Interviewer: How does the starting design, a 73-residue minibinder, sit on its target, the ribosomal processing cysteine protease Prp from Bacillota?

Target sequence: MIKVSVSYRGSSILHLSITGHAMSAKRGQDLVCASVSSIATGALNALDRMVSKACDLTLVKGEDALIEIKVLENGNHDVQIILQTVLAQLETIENQYSKYIHIAKQEV

Starting design: SRARIAIMVIEAAREVVEKARRTGEPNVDMLDLLRDVLQLELADLERNGTTEEDRRVIEEAKEAIRAIEEALS

This is the structural model for those sequences.
């Protein structure tokens, strides 16, 4: 199962991470993994190209985290538009494939 | 340069491959994800890359993909 963790303060995303297993014997899980990989890669590229240095981007942190996005410039509107778009794309997948992806949200 | 994310992914892939070689216990899920991300970045660079750095990173990405495939075999 792919696990997405989102930390908020008010309406602002402060942290987004994607972790979990990519391999599946089931067709639905293969589609979810490919979709999440595309969304995650696009998110990293968009953040780097459009809001360079506004986020701390990490790939592979320990055994659990694969992709971690930490917001450094609080109040950056472009960062929030990008991250809210990424979240909407992931929620769209979860709506049909909740067996394979789960989004956890927490207020901090 | 369009290569910055690709460079980050190449470095992560090298680290995970080296751990797999050292321990004999490949993290299949991380290796599969890193290969998928590398293939997406490679395609972007091949289509849209214009600099000497972009061309160098294309070759490094291909090498990293091969190293992942060897670690998974």
């Amino acid at each position: 199962m792919i696990k997405v963790s989102v930390s908020y303060r008010g309406s602002s995303i402060l942290h987004l991470s994607i972790t979990g297993h990519a391999m599946s014997a089931k067709r639905g899980q293969d589609l979810v993994c490919a979709s999440v990989s595309s969304i995650a890669t696009g998110a990293l590229n968009a953040l780097d190209r459009m809001v360079s240095k506004a986020c701390d981007l990490t790939l592979v942190k320990g055994e659990d985290a694969l992709i971690e996005i930490k917001v450094l410039e609080n109040g950056n509107h472009d960062v929030q538009i990008i991250l809210q778009t990424v979240l909407a794309q992931l929620e769209t997948i979860e709506n049909q494939y909740s067996k394979y992806i789960h989004i956890a949200k927490q207020e901090v | 340069s369009r290569a910055r994310i690709a460079i980050m992914v190449i470095e992560a892939a090298r680290e995970v491959v080296e751990k797999a070689r050292r321990t004999g216990e490949p993290n299949v899920d991380m290796l599969d994800l890193l290969r998928d991300v590398l293939q997406l970045e490679l395609a972007d660079l091949e289509r849209n890359g214009t600099t000497e750095e972009d061309r160098r990173v294309i070759e490094e990405a291909k090498e990293a993909i091969r190293a992942i495939e060897e670690a998974l075999s």

Designer: The structures and outcomes here are all computed rather than measured, with each effect judged by comparing predicted interfaces. The binder's first helix lays Ile5 against Leu44, Asn45 and Asp48 on a target helix, and Met8 and Val9 against a neighbouring strand. Its second helix stretches from the target loops carrying His21 and Val60 across to target Thr41 and Arg49.

Interviewer: Take Met30Gln, in the binder's second helix. The methionine rests against target Val60, Glu63 and Leu66. What happens?

Designer: The predicted effect is large and positive, so this candidate becomes the running best. Gln30 touches target Val60, Glu63, Asp64 and Ala65, and hydrogen-bonds to the backbone of Gly62, Glu63 and Asp64. Its amide probably satisfies exposed backbone groups in that loop, which methionine is poorly equipped to do.

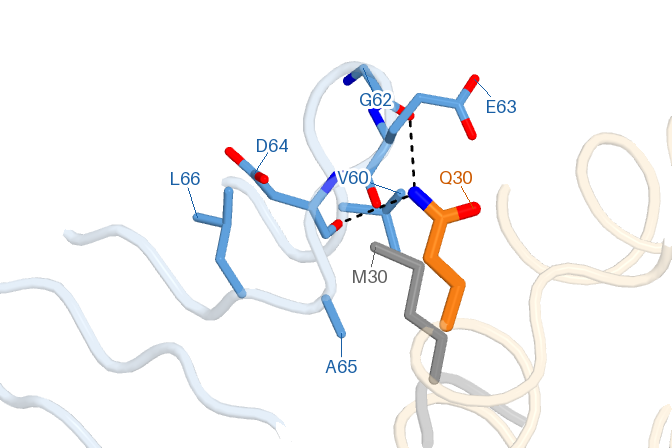
Met30Gln beside target Val60 and Gly62 to Leu66, with the old side chain gray, the new one orange and target residues blue. The close-ups each come from a single predicted structure, whose polar contacts are dashed; a bond that most other predictions lack is treated as absent in the text.

Interviewer: Next door, binder Asp29 touches target His21. What does Asp29Ile do?

Designer: It ranks about the same and is not kept. The pose shifts, and isoleucine meets a wider target patch, including Met1, Ile2 and Gly20 to Ala22. Meanwhile binder Asn27 loses its hydrogen bonding to target Glu63, so gains and losses may cancel.

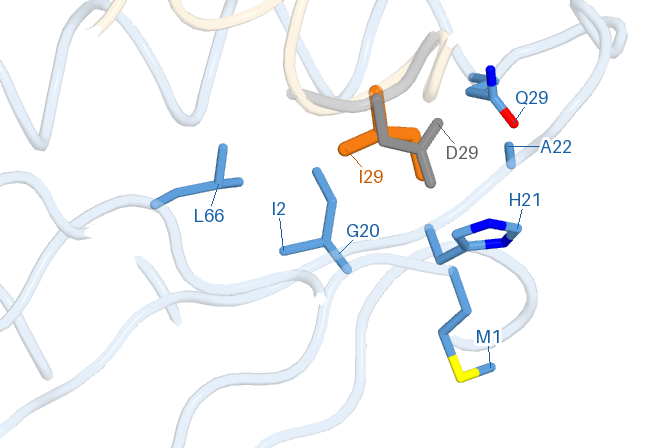
Asp29Ile near target Met1, Ile2 and Gly20 to Ala22, with the old binder laid onto the new pose.

Interviewer: And Leu33Phe? That second-helix leucine lies against target Leu59, Ala65, Leu66 and Ile67.

Designer: This substitution is predicted to strengthen binding, and it joins Gln30 in the running best. The ring keeps target Leu66 and Ile67, and exchanges the other contacts for Ser37 and Ala40. It seems large enough to bridge the space between the target's strand and helix.

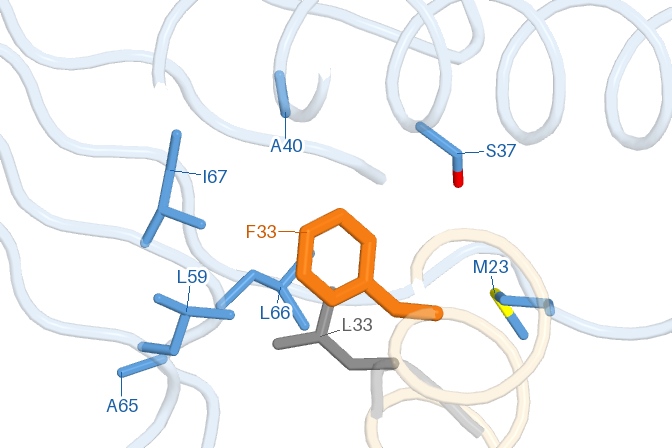
Leu33Phe among target Ser37, Ala40, Leu59, Leu66 and Ile67.

Interviewer: A turn further along, binder Asp36 touches target Ser37 and hydrogen-bonds to it. How does Asp36Leu fare?

Designer: It ranks lower, so aspartate stays. Leucine still reaches the serine but cannot accept a hydrogen bond, which is the likely cost.

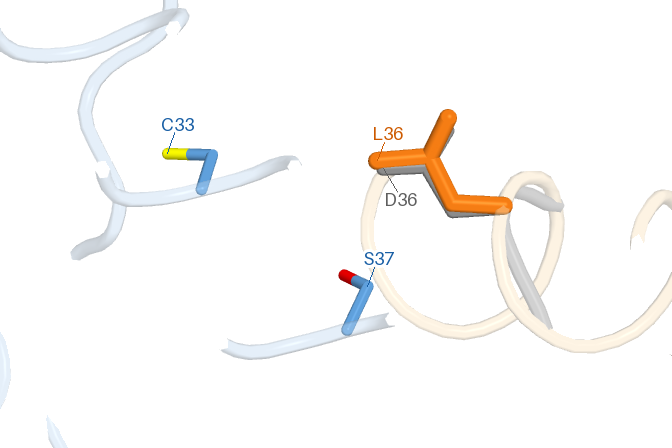
Asp36Leu beside target Cys33 and Ser37.

Interviewer: What about Asn27Leu? The asparagine, in the loop between the binder's helices, hydrogen-bonds to the backbone of target Glu63.

Designer: Binding is predicted to weaken. Leucine finds no lasting partner on the target, and binder Gln30 loses a hydrogen bond it now makes to the backbone of target Ala65. The asparagine may help hold that target loop against the glutamine.

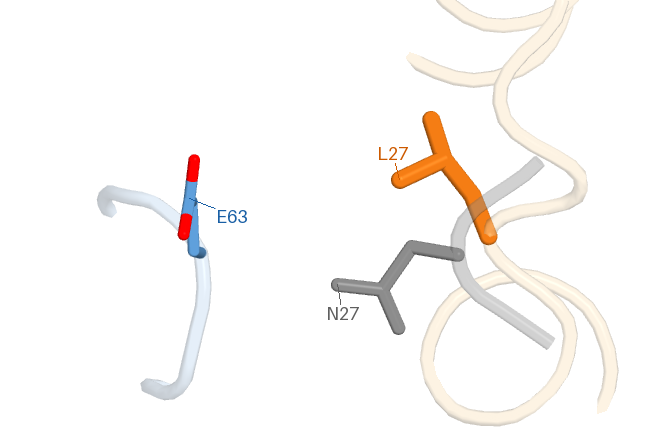
Asn27Leu near target Glu63.

Interviewer: Leu34, on the binder's second helix, leans on target Val60. What comes of Leu34Ala?

Designer: The predicted effect is neutral, and leucine is retained. Alanine only grazes the valine, while nearby hydrogen bonds rearrange, including a new one from binder Asp29 to the backbone of target His21. Bulk here appears dispensable in this background.

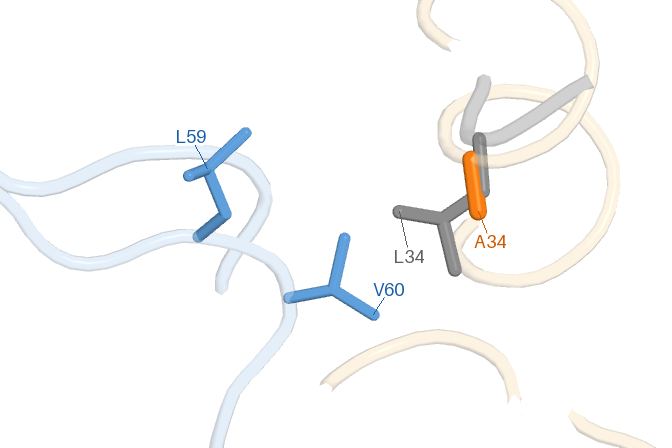
Leu34Ala beside target Leu59 and Val60.

Interviewer: How does Asp29Ala compare, given the aspartate's contact with target His21?

Designer: Its rank is essentially unchanged, so the running best stands. Alanine touches the same histidine, suggesting that the contact needs no negative charge.

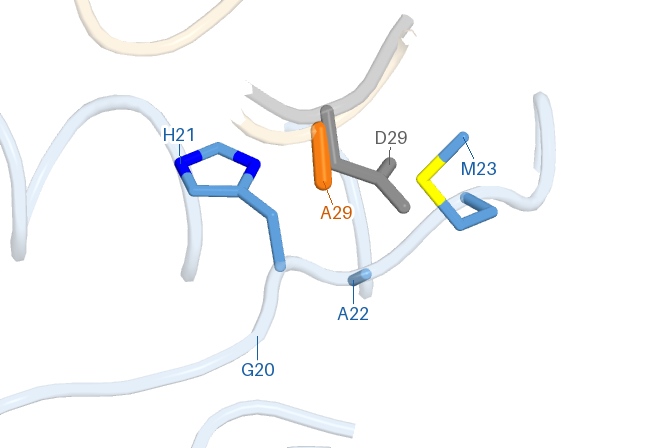
Asp29Ala alongside target Gly20 to Met23.

Interviewer: Binder Gln30 currently touches target Val60 and hydrogen-bonds to the backbone of Gly62, Glu63 and Ala65. What does Gln30Leu give?

Designer: A negative predicted effect. Leucine preserves the valine contact but none of those hydrogen bonds, and binder Asn27 also lets go of target Glu63. Hydrophobic contact alone seems a poor replacement.

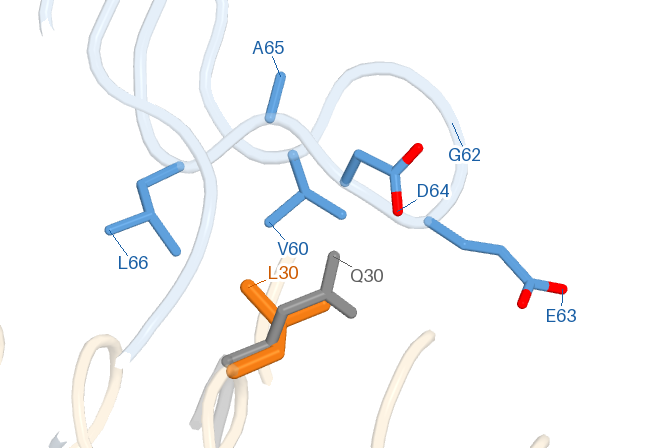
Gln30Leu beside target Val60 and Gly62 to Leu66.

Interviewer: And Gln30Trp, replacing that same backbone-bonding glutamine?

Designer: That candidate ranks far lower, and glutamine remains. Tryptophan spreads over target Val60, Gly62, Glu63 and Leu66, yet the backbone hydrogen bonds from binder positions 27 and 30 disappear. Taken with methionine and leucine, this suggests that the loop favors a well-placed amide over hydrophobic coverage.

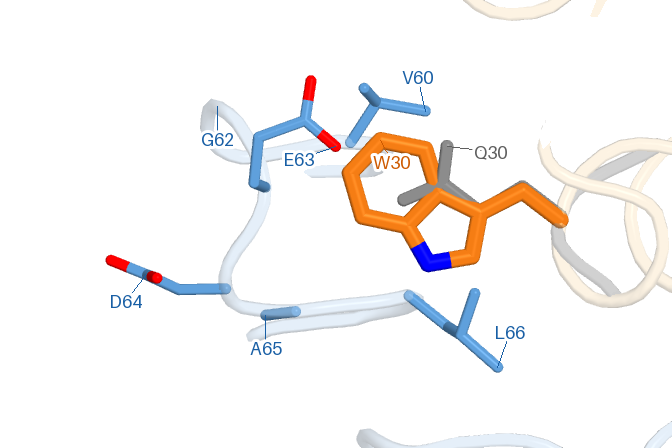
Gln30Trp beside target Val60 and Gly62 to Leu66.

Interviewer: Further down the second helix, binder Glu41 contacts target Thr41 and hydrogen-bonds to target Asn45. What about Glu41Phe?

Designer: It is predicted to weaken binding sharply. The ring touches both residues without the hydrogen bond, and other contacts drop out, including binder Ile5 with target Asn45 and binder Phe33 with target Ile67. A bulky nonpolar group on this polar patch may disturb how both helices sit.

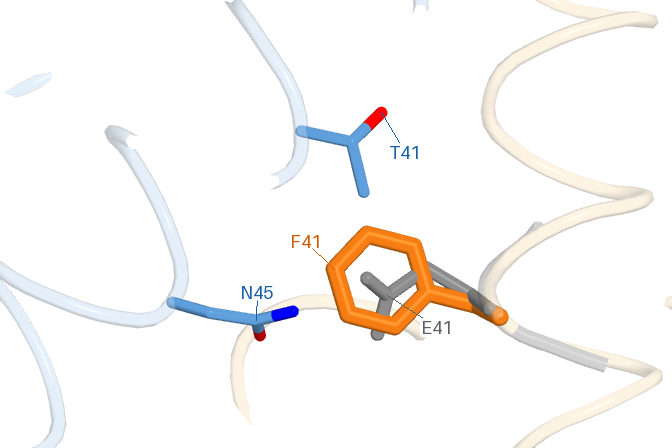
Glu41Phe facing target Thr41 and Asn45.

Interviewer: In the first helix, binder Ile5 nestles against target Leu44, Asn45 and Asp48. How does Ile5Gln do?

Designer: The predicted effect is strongly negative. Glutamine touches target Leu44 and Asp48 and even hydrogen-bonds to the Leu44 backbone, but binder Met8 loses target Leu57 and binder Phe33 loses target Ile67. The new bond probably cannot repay the loss of isoleucine's compact, hydrophobic fit.

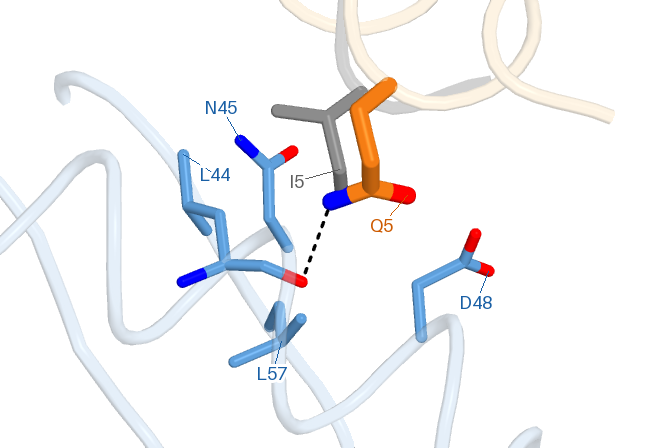
Ile5Gln among target Leu44, Asn45, Asp48 and Leu57.

Interviewer: Near the binder's N-terminus, Arg2 sits close to another positive charge, target Arg49. What does Arg2Asn change?

Designer: Predicted binding holds level, and the substitution is not carried forward. Asparagine removes the like-charge pairing but makes no consistent target contact. Any repulsion may be mild at a chain end that can move away.

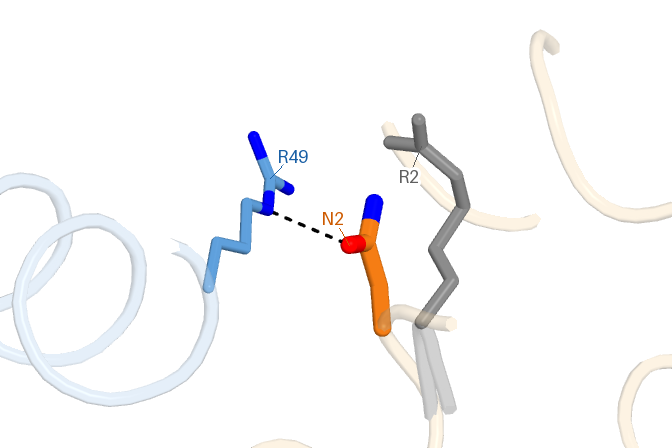
Arg2Asn near target Arg49.

Interviewer: What about Asp29His, replacing the aspartate that lies against target His21?

Designer: It ranks alongside the running best without displacing it. The new histidine touches target Gly20 and Met23 instead. With isoleucine and alanine also neutral, this position looks tolerant of quite different chemistry.

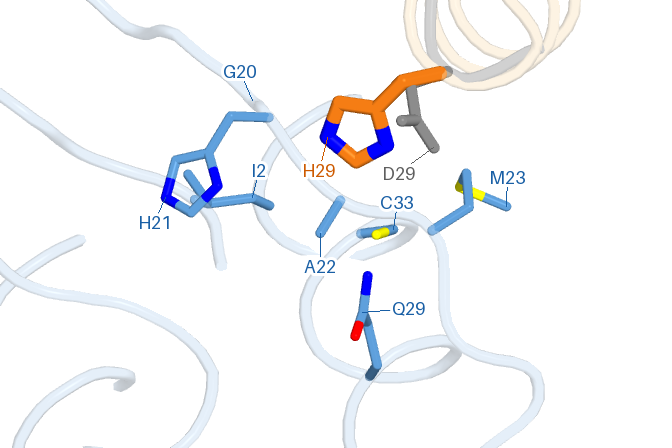
Asp29His near target Ile2, Gly20 to Met23 and Cys33.

Interviewer: Binder Phe33 spans target Ser37, Ala40, Leu66 and Ile67. How does Phe33Met come out?

Designer: It ranks lower, so phenylalanine stays. Methionine reaches target His21, Ser37 and Leu66 but misses Ala40 and Ile67. Like leucine, it presumably fills the space less well than a broad, rigid ring.

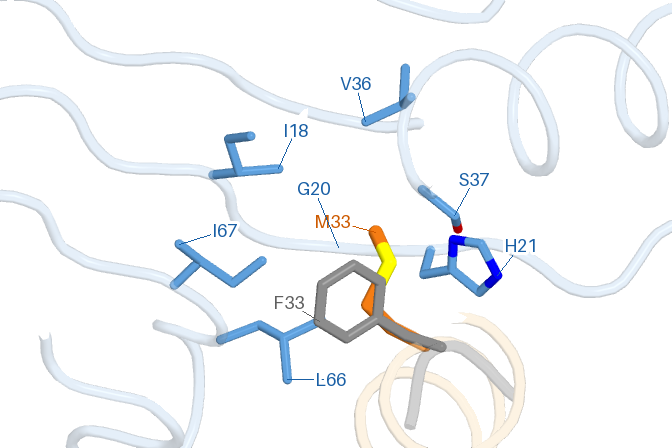
Phe33Met among target His21, Ser37, Leu66 and Ile67.

Interviewer: And Val9Ala, where the first-helix valine presses on target Leu59?

Designer: The predicted effect is positive, and Ala9 enters the running best. Alanine itself hardly reaches that leucine, but binder Phe33 and Leu34 now both contact it, and binder Ala12 takes over from Val16 against target Val60. The smaller side chain may let its neighbours settle closer to the target strand.

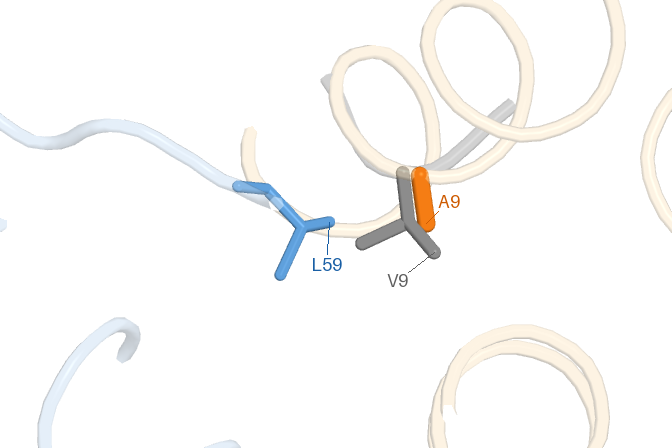
Val9Ala beside target Leu59.

Interviewer: What does Ile5Phe do in place of the isoleucine touching target Leu44, Asn45 and Asp48?

Designer: Binding is predicted to weaken greatly, so isoleucine is kept. The ring contacts target Thr41, Leu44, Asn45 and Leu59 but leaves Asp48, and binder Glu41 loses contact with target Thr41. Considering glutamine too, I infer that this site needs a particular shape as well as hydrophobicity.

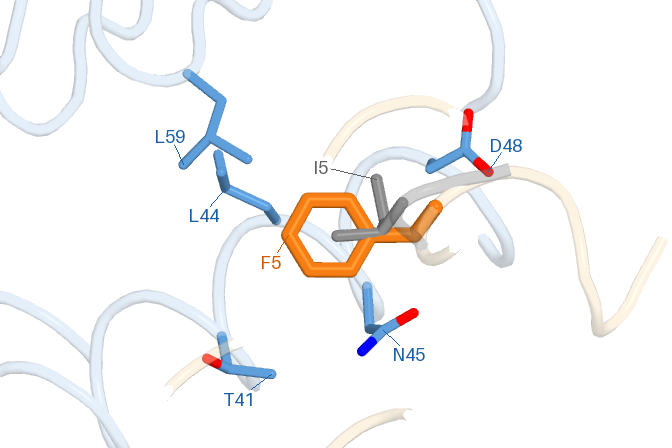
Ile5Phe among target Thr41, Leu44, Asn45, Asp48 and Leu59.

Interviewer: And Asp36Phe, at the aspartate that hydrogen-bonds to target Ser37?

Designer: This candidate ranks lower. Phenylalanine covers target Cys33, Ala34 and Ser37, but, like leucine, it gives up the hydrogen bond. The added surface apparently does not compensate.

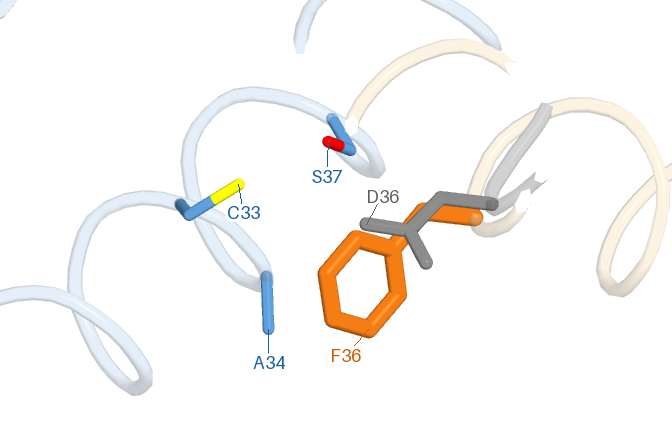
Asp36Phe beside target Cys33, Ala34 and Ser37.

Interviewer: Which candidate ranks highest overall?

Designer: Met30Gln/Leu33Phe/Val9Ala, which ranks far higher than the start and has a confidently predicted interface.

Its sequence: SRARIAIMAIEAAREVVEKARRTGEPNVDQLDFLRDVLQLELADLERNGTTEEDRRVIEEAKEAIRAIEEALS

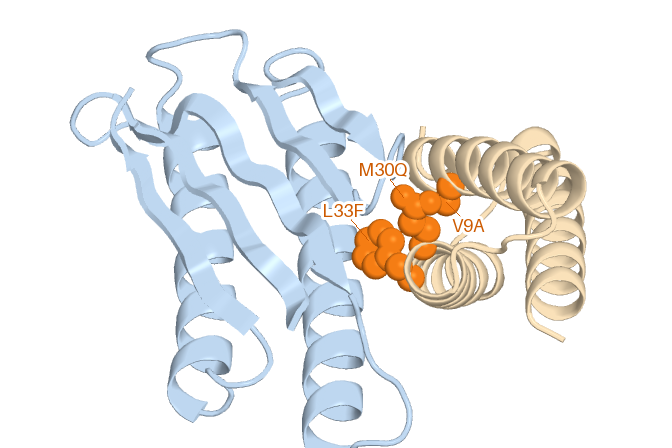
The whole final complex, with the target pale blue, the binder pale orange and the Met30Gln/Leu33Phe/Val9Ala side chains as orange spheres.

Interviewer: So what does this target want from a binder?

Designer: The predictions favor closely fitted hydrophobic side chains surrounded by specific hydrogen bonds. For the fit, that means a compact, branched isoleucine at binder position 5 against the target helix, an aromatic ring at 33 between helix and strand, and a small residue at 9 beside target Leu59.

For the hydrogen bonds, they favor amides at binder positions 30 and 27, facing the backbone around target Glu63, with aspartate at 36 for target Ser37 and glutamate at 41 for target Asn45. Binder Arg4 and Asp44 also form salt bridges with target Asp48 and Arg49 respectively, and binder Met8 lies on the target strand, though no substitution tests their worth. Binder positions 2, 29 and 34 look more forgiving, although 34 is varied only before Ala9 is in place.

The predictions argue against hydrophobic replacements at binder positions 27, 30, 36 and 41, against glutamine or a bulky ring at 5, and against giving up the ring at 33. A side chain that touches more of this target can still rank lower when it sacrifices a hydrogen bond or a snug fit.